# Tuning a minibinder against a Bacillota RNA-binding protein

The target is an RNA-binding protein from Bacillota, or possibly one domain of it: MQAPVEIGRVVKSKSGRDKDRFLVVYSYDGGNYVYLVDGALRKVASPKKKKLMHIEPTGCRLDRLVQKLRDHETIMDAEVRKALAAAGFGKDTKPANKEG

The starting design is an 80-residue helical minibinder: MTEDEQVEALIAELSPADRAIFEAMPPEDQREFRRALRGDLRNPQFASMDPVLKASVAGPMLRARRAARERRRRGRRRRQ

The predicted pose of the binder on its target:
Amino acid sequence: MQAPVEIGRVVKSKSGRDKDRFLVVYSYDGGNYVYLVDGALRKVASPKKKKLMHIEPTGCRLDRLVQKLRDHETIMDAEVRKALAAAGFGKDTKPANKEG
Amino acid sequence: MTEDEQVEALIAELSPADRAIFEAMPPEDQREFRRALRGDLRNPQFASMDPVLKASVAGPMLRARRAARERRRRGRRRRQ
């Protein structure tokens, strides 16, 4: 079952420097793109624009971050990292040296 | 409510700081931002969000677009 690509959805990147990383949908751009953040490689101040076809949604949505966005609260990089980790996506291992 | 009215409502709900960023943009960049929002409205997942959450999407998009433009201007200035 495909989960929707919506604000707060945890997605896996399928391309680029963040391939195989999990990130959060932070914003949209024009119907075919999203902005992704993970609070580390893709910080809130500089989110990564990706086409929908280059991401794979997970079944996890970070509802507390969605609540903060709804309340116009500032989202900090550390909060994104913590939320991803608490949901089981806080991998410390980067693919750079492990498998090439 | 028309798509144009919805786009303008999203812009009107920007924070004062973000509204200032939008208003400082060249007209062509403003038009492209509105076009992007119109594209988002045609996405059922975006269209079904409540107005407050929709407004939370526009600000980050605007700021990301501004940051990219400033990065290009800094690169140009170094060459000039």

The target site centers on a strand running from Tyr26 to Asp29 and the loop at Gly30 and Gly31, with Ile7, Tyr35 and a helix bearing Leu69 and Arg70 around them. All structures here are models, and all effects on binding are computed from them rather than measured. Each mutant is made by editing the best binder so far, called the template.

## 1. Met49Leu

What does Met49Leu do in a binder loop? It is predicted to be tolerated, and the template stays. Methionine rests against target Ile7 and Tyr28, whereas leucine only grazes them, suggesting that close packing here is dispensable.

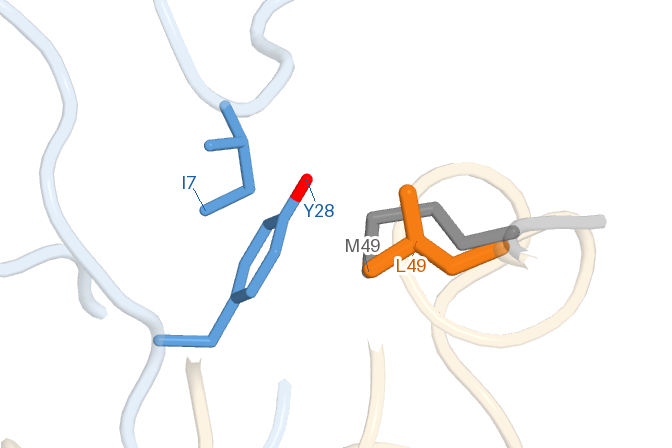
Met49Leu, with the old side chain gray, the new one orange, and target Ile7 and Tyr28 blue. Each close-up shows one of several predicted models, with close polar atoms joined by dashes; only those that persist from model to model count as bonds in the text.

## 2. Asn43Asp

How does a negative charge fare in a loop, through Asn43Asp? The modelled interaction gets weaker. Asparagine skims target Tyr28 and Gly31, while aspartate hydrogen-bonds to the first and packs against the second. However, backbone hydrogen bonds to target Gly30 and Ser27 disappear, which may outweigh the local gain.

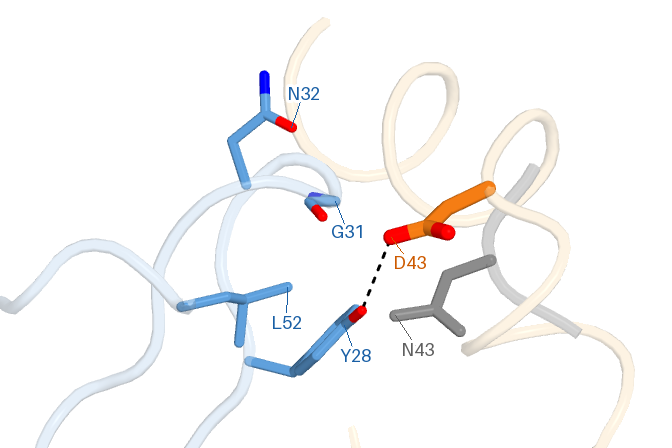
Asn43Asp beside target Tyr28, Gly31 and Asn32.

## 3. Gln45Met + Ala64Val + Arg65Glu

What follows from the helix edits Gln45Met + Ala64Val + Arg65Glu? The mutant is a far poorer predicted binder, with no reliable placement. In the template, Gln45 hydrogen-bonds to target Val5's backbone, Ala64 meets target Tyr35, and Arg65 forms a salt bridge with target Asp29. Glutamate could repel that aspartate, but no edit is isolated.

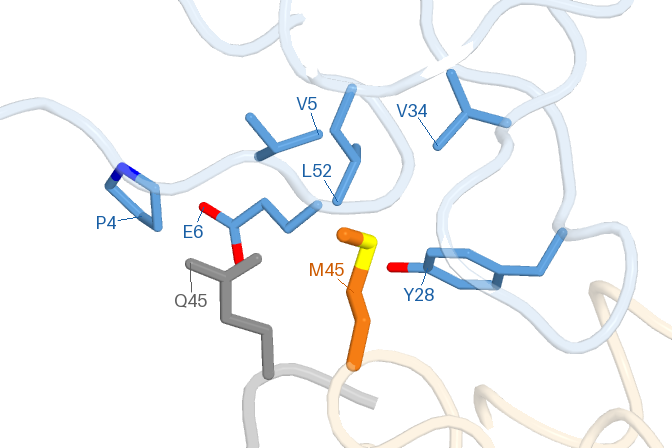
Gln45Met near target Pro4, Val5 and Tyr28.

## 4. Asp40Gln

Can an amide replace an acid in helix 3, as in Asp40Gln? The edit is predicted to be severely damaging. Binder Asp40 lies against target Tyr28 and hydrogen-bonds to the backbone of target Gly30 and Gly31; with glutamine, the pose is uncertain. A short carboxylate plausibly suits the exposed backbone NH groups of a glycine loop.

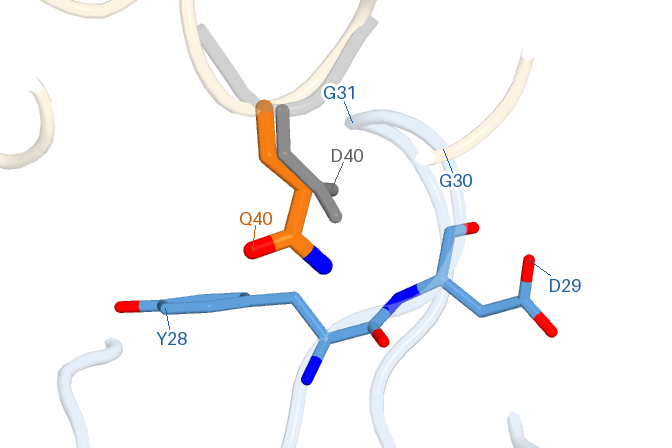
Asp40Gln overlaid on the template's pose, with target Tyr28 through Gly31.

## 5. Arg71Tyr

Does Arg71Tyr, late in helix 5, make a difference? The modelled interaction is about as strong, so the template is retained. Arginine merely brushes target Ser46 and tyrosine finds no lasting partner, as befits a peripheral position.

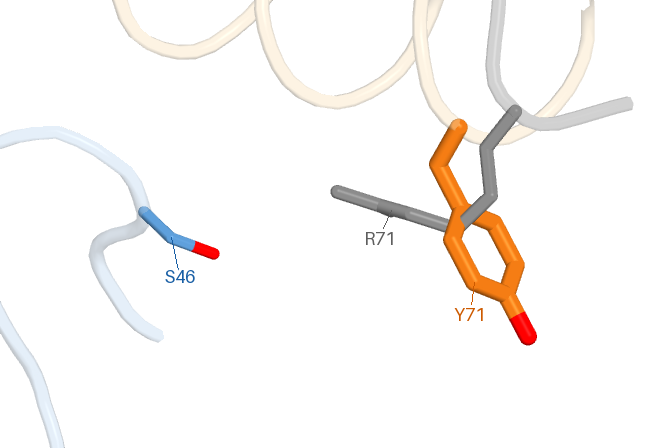
Arg71Tyr with target Ser46.

## 6. Met61Arg

What about Met61Arg, earlier in that helix? The calculation strongly disfavors it. Methionine lies against target Asp29 and Tyr35, and the mutant cannot be placed with confidence. Although the nearby acid might seem to invite arginine, the spot appears to prefer uncharged packing.

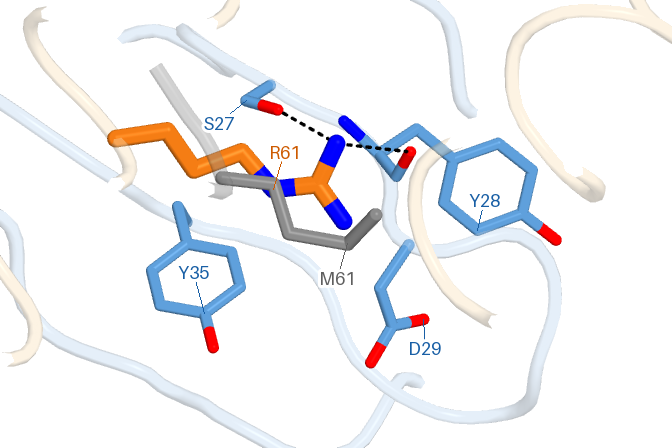
Met61Arg beside target Asp29 and Tyr35.

## 7. Asp40Arg

How does the charge reversal Asp40Arg fare? This mutant is expected to be a much weaker binder, and its docking is unresolved. Arginine is a hydrogen-bond donor, so it probably cannot replace aspartate as an acceptor at the target's glycine loop.

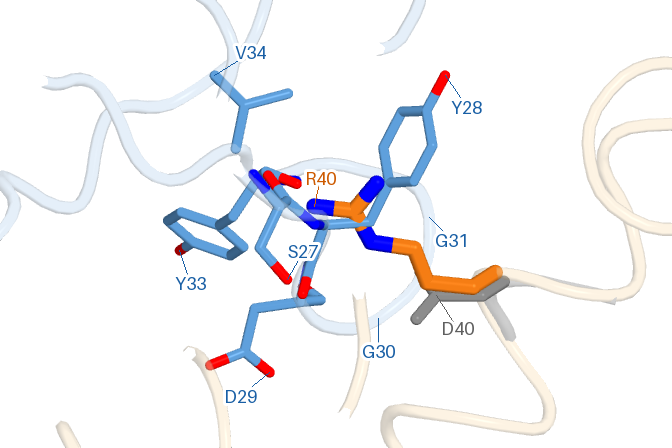
Asp40Arg superimposed on the template's pose, near target Tyr28, Gly30 and Gly31.

## 8. Ala55Gly

What happens when Ala55Gly removes a methyl group from helix 5? The edit is predicted to be tolerated, though it is not adopted. Alanine's faint touch on target His72 vanishes, along with some packing elsewhere, at no evident cost.

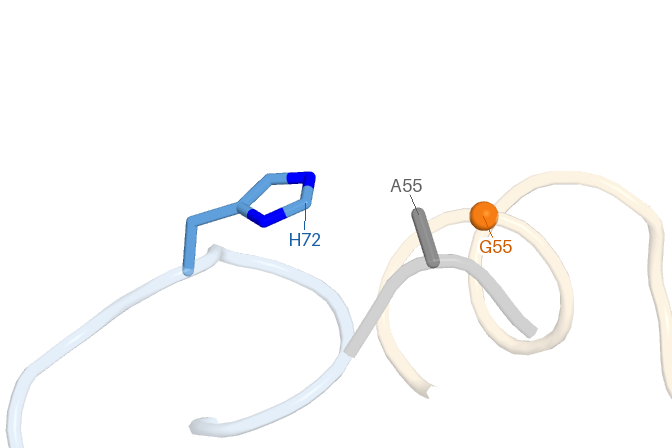
Ala55Gly with target His72.

## 9. Asp40Lys + Asn43Met + Ala55Ser

Where does Asp40Lys + Asn43Met + Ala55Ser lead? The modelled interaction gets far weaker, leaving no trustworthy pose. Binder Asn43 and Ala55 hardly reach the target, while Asp40 holds its glycine loop. Losing aspartate is the likeliest cause, though the other edits may contribute.

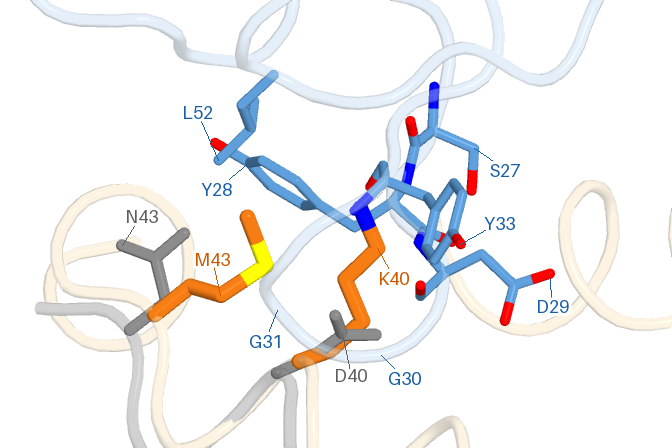
Asp40Lys + Asn43Met overlaid on the template's pose, near target Tyr28, Gly30 and Gly31.

## 10. Asp40Trp

Does a large aromatic side chain suit helix 3, through Asp40Trp? The result is a far poorer predicted binder whose position is uncertain. Tryptophan could in principle pack against target Tyr28, but it lacks aspartate's oxygens for bonding to the loop backbone.

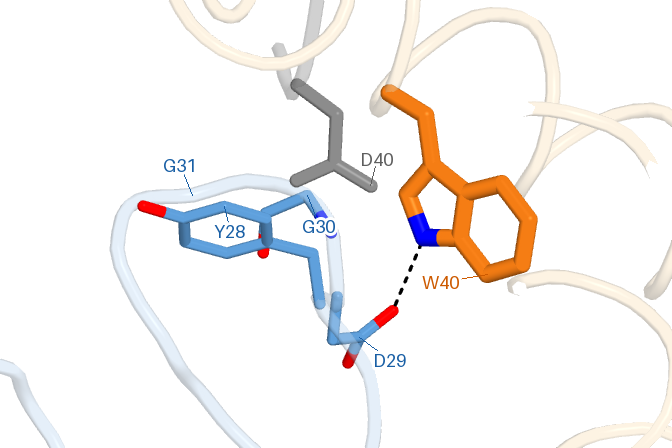
Asp40Trp beside target Tyr28 through Gly31.

## 11. Asp40Tyr + Gln45Ile + Ala64Arg

What comes of Asp40Tyr + Gln45Ile + Ala64Arg? The combination is heavily disfavored by the calculation, and no dependable complex emerges. It removes side chains that bond to the backbone of target Gly30, Gly31 and Val5, and adds bulk where alanine meets target Tyr35. Losing aspartate might alone suffice.

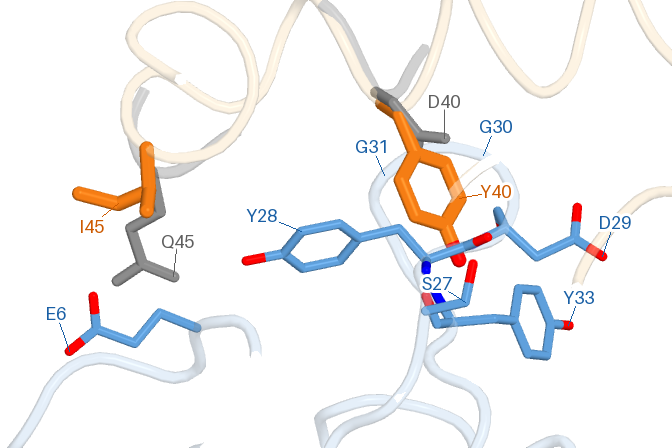
Asp40Tyr + Gln45Ile laid over the template's pose, with target Glu6, Tyr28 and Gly30.

## 12. Asn43Arg + Leu53Asn + Pro60Glu

How does the binder respond to Asn43Arg + Leu53Asn + Pro60Glu? The edits are predicted to be very damaging, with no clear docking. In the template's helix 5, Leu53 covers target Val66 and Arg70, and Pro60 meets target Tyr26. Polar replacements may spoil that packing, but their effects cannot be separated.

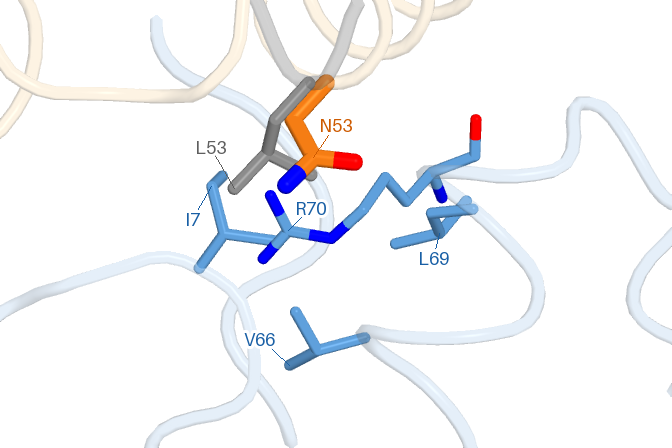
Leu53Asn overlaid on the template's pose, among target Val66, Leu69 and Arg70.

## 13. Met49Phe + Val52Leu + Leu53Trp

What if Met49Phe + Val52Leu + Leu53Trp enlarges neighboring hydrophobic residues? A much weaker binder is expected. The original side chains fit against target Ile7, Tyr28, Val66 and Arg70, whereas the mutant has no convincing fit. Crowding is plausible, though no single edit can be blamed.

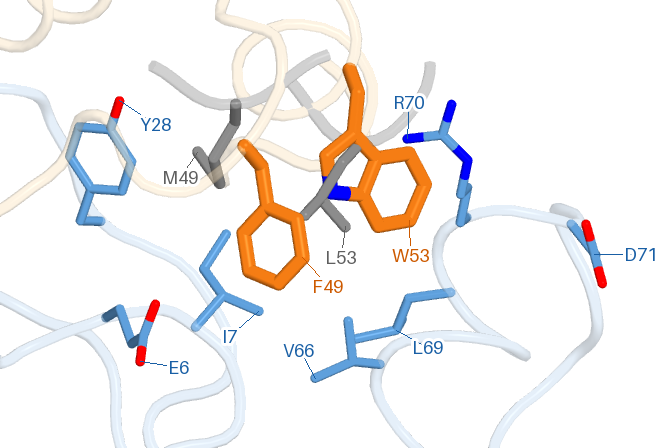
Met49Phe + Leu53Trp near target Ile7, Tyr28, Val66 and Arg70.

## 14. Asp50Trp

How does the loop edit Asp50Trp turn out? The modelled interaction becomes much weaker, and the pose doubtful. Aspartate forms a salt bridge with target Arg70 that tryptophan cannot make, suggesting that this charge pair helps position the binder.

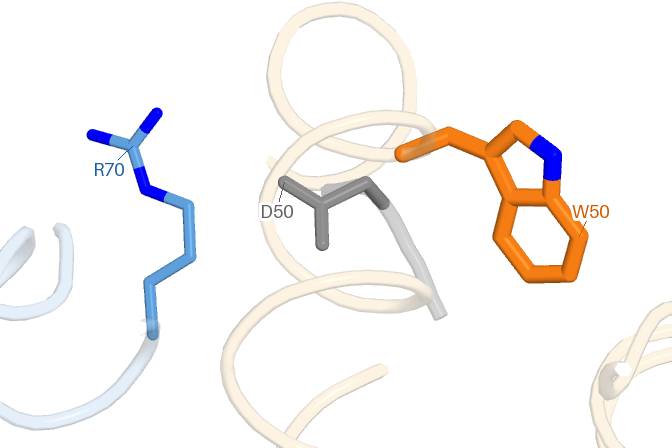
Asp50Trp with target Arg70.

## 15. Pro60Tyr

What does Pro60Tyr do within helix 5? The mutant is a better predicted binder and becomes the template. Proline touches target Tyr26; tyrosine keeps that contact and also reaches target Leu69. Binder Ser56 trades packing for a hydrogen bond to that leucine's backbone, and binder Met61 gains a backbone hydrogen bond to target Ser27, although packing at target Pro4 and Pro47 is lost. Wider coverage may help, as may removing proline from a helix.

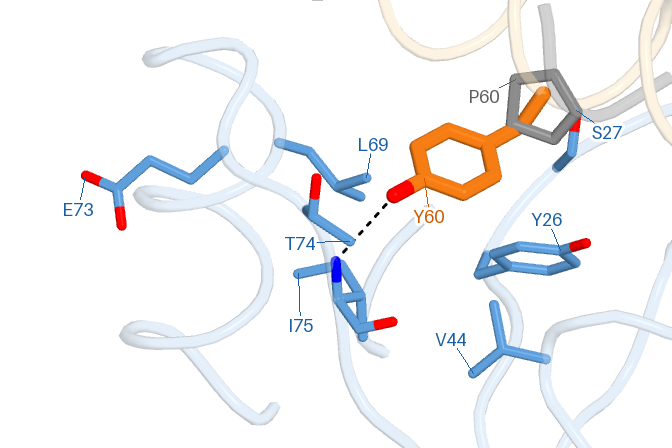
Pro60Tyr among target Tyr26, Ser27 and Leu69.

## 16. Met49Arg

Does the binder loop accept a charge through Met49Arg? The calculation disfavors it. Methionine contacts target Ile7 in this template, but arginine holds no stable contact, and gains at target Gly31 and Val34 apparently fail to compensate. Since leucine is tolerated, nonpolar character may matter more here than tight packing.

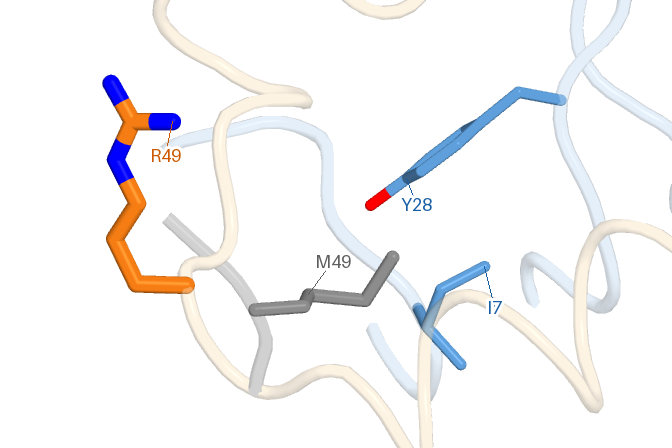
Met49Arg near target Ile7 and Tyr28.

## 17. Ala36Gln + Phe46Thr + Ser56Leu

What is the effect of Ala36Gln + Phe46Thr + Ser56Leu, each in a different helix? The mutant is expected to bind far more weakly, and its placement is unreliable. Binder Ala36 only skirts the target, but Phe46 leans on target Tyr28 and Ser56 bonds to target Leu69's backbone. Losing the ring or that hydroxyl could matter, as could glutamine's added bulk.

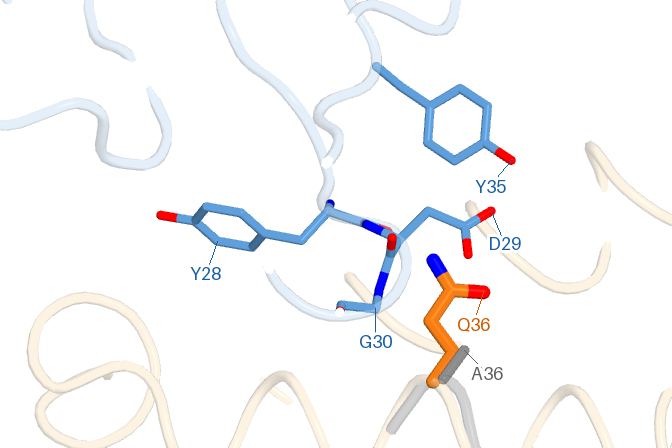
Ala36Gln superimposed on the template's pose, near target Asp29 and Gly30.

## 18. Ala12Glu + Met49Leu + Tyr60Ile

How does Ala12Glu + Met49Leu + Tyr60Ile fare? The modelled interaction gets much stronger, and all three edits are kept. Where tyrosine meets target Tyr26 and Leu69, isoleucine sits against target Tyr26 and Ser27. Binder Met61 picks up packing with target Tyr35 while losing its backbone bond to target Ser27.

Binder position 12, in helix 1, has no persistent target contact before or after, and Leu49 only grazes target Ile7. A closer fit of isoleucine along the strand is therefore a reasonable guess, but no mutant isolates it.

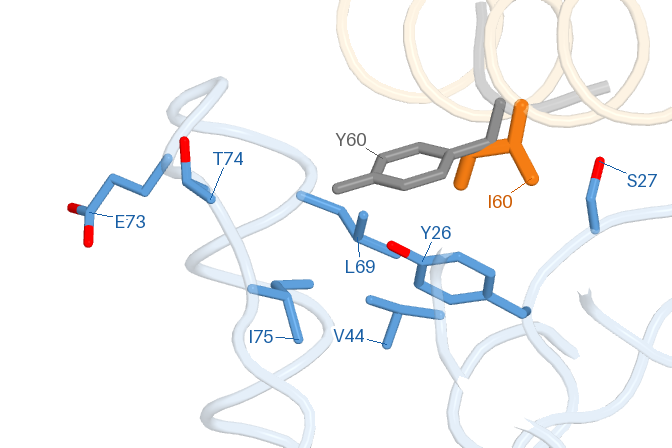
Tyr60Ile among target Tyr26, Ser27 and Leu69.

## What the target asks of a binder

The best design is mutant 18, a far better predicted binder than the start, from which it differs by Ala12Glu + Met49Leu + Pro60Ile: MTEDEQVEALIEELSPADRAIFEAMPPEDQREFRRALRGDLRNPQFASLDPVLKASVAGIMLRARRAARERRRRGRRRRQ

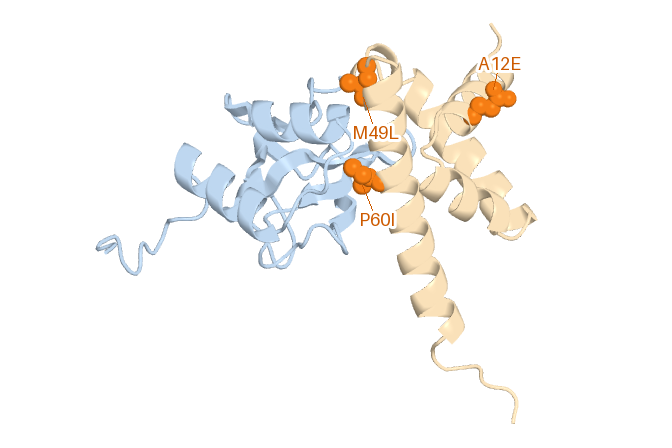
The final complex, with the target pale blue, the binder pale orange, and side chains that differ from the start as orange spheres.

The predictions favor aspartate at binder position 40, bonded to the backbone of target Gly30 and Gly31, and another at 50, paired with target Arg70. They also favor methionine at 61 against target Asp29 and Tyr35, and a moderately sized nonpolar residue at 49. At 60, facing target Tyr26, tyrosine is preferred to proline, and the best combination carries isoleucine.

Other binder contacts persist without being tested singly: Phe46 and Val57 against target Tyr28, Val52 and Leu53 against target Arg70, Gln45 by target Pro4, Ser56 by target Leu69, Ala64 by target Tyr35, and Arg65 paired with target Asp29. Binder positions 55 and 71 appear more permissive.

The calculations argue against replacing either key aspartate, placing arginine at 49 or 61, putting aspartate at 43, or enlarging 49, 52 and 53 together. Overall, they favor fitted nonpolar packing along the target's strand, held between short acidic anchors.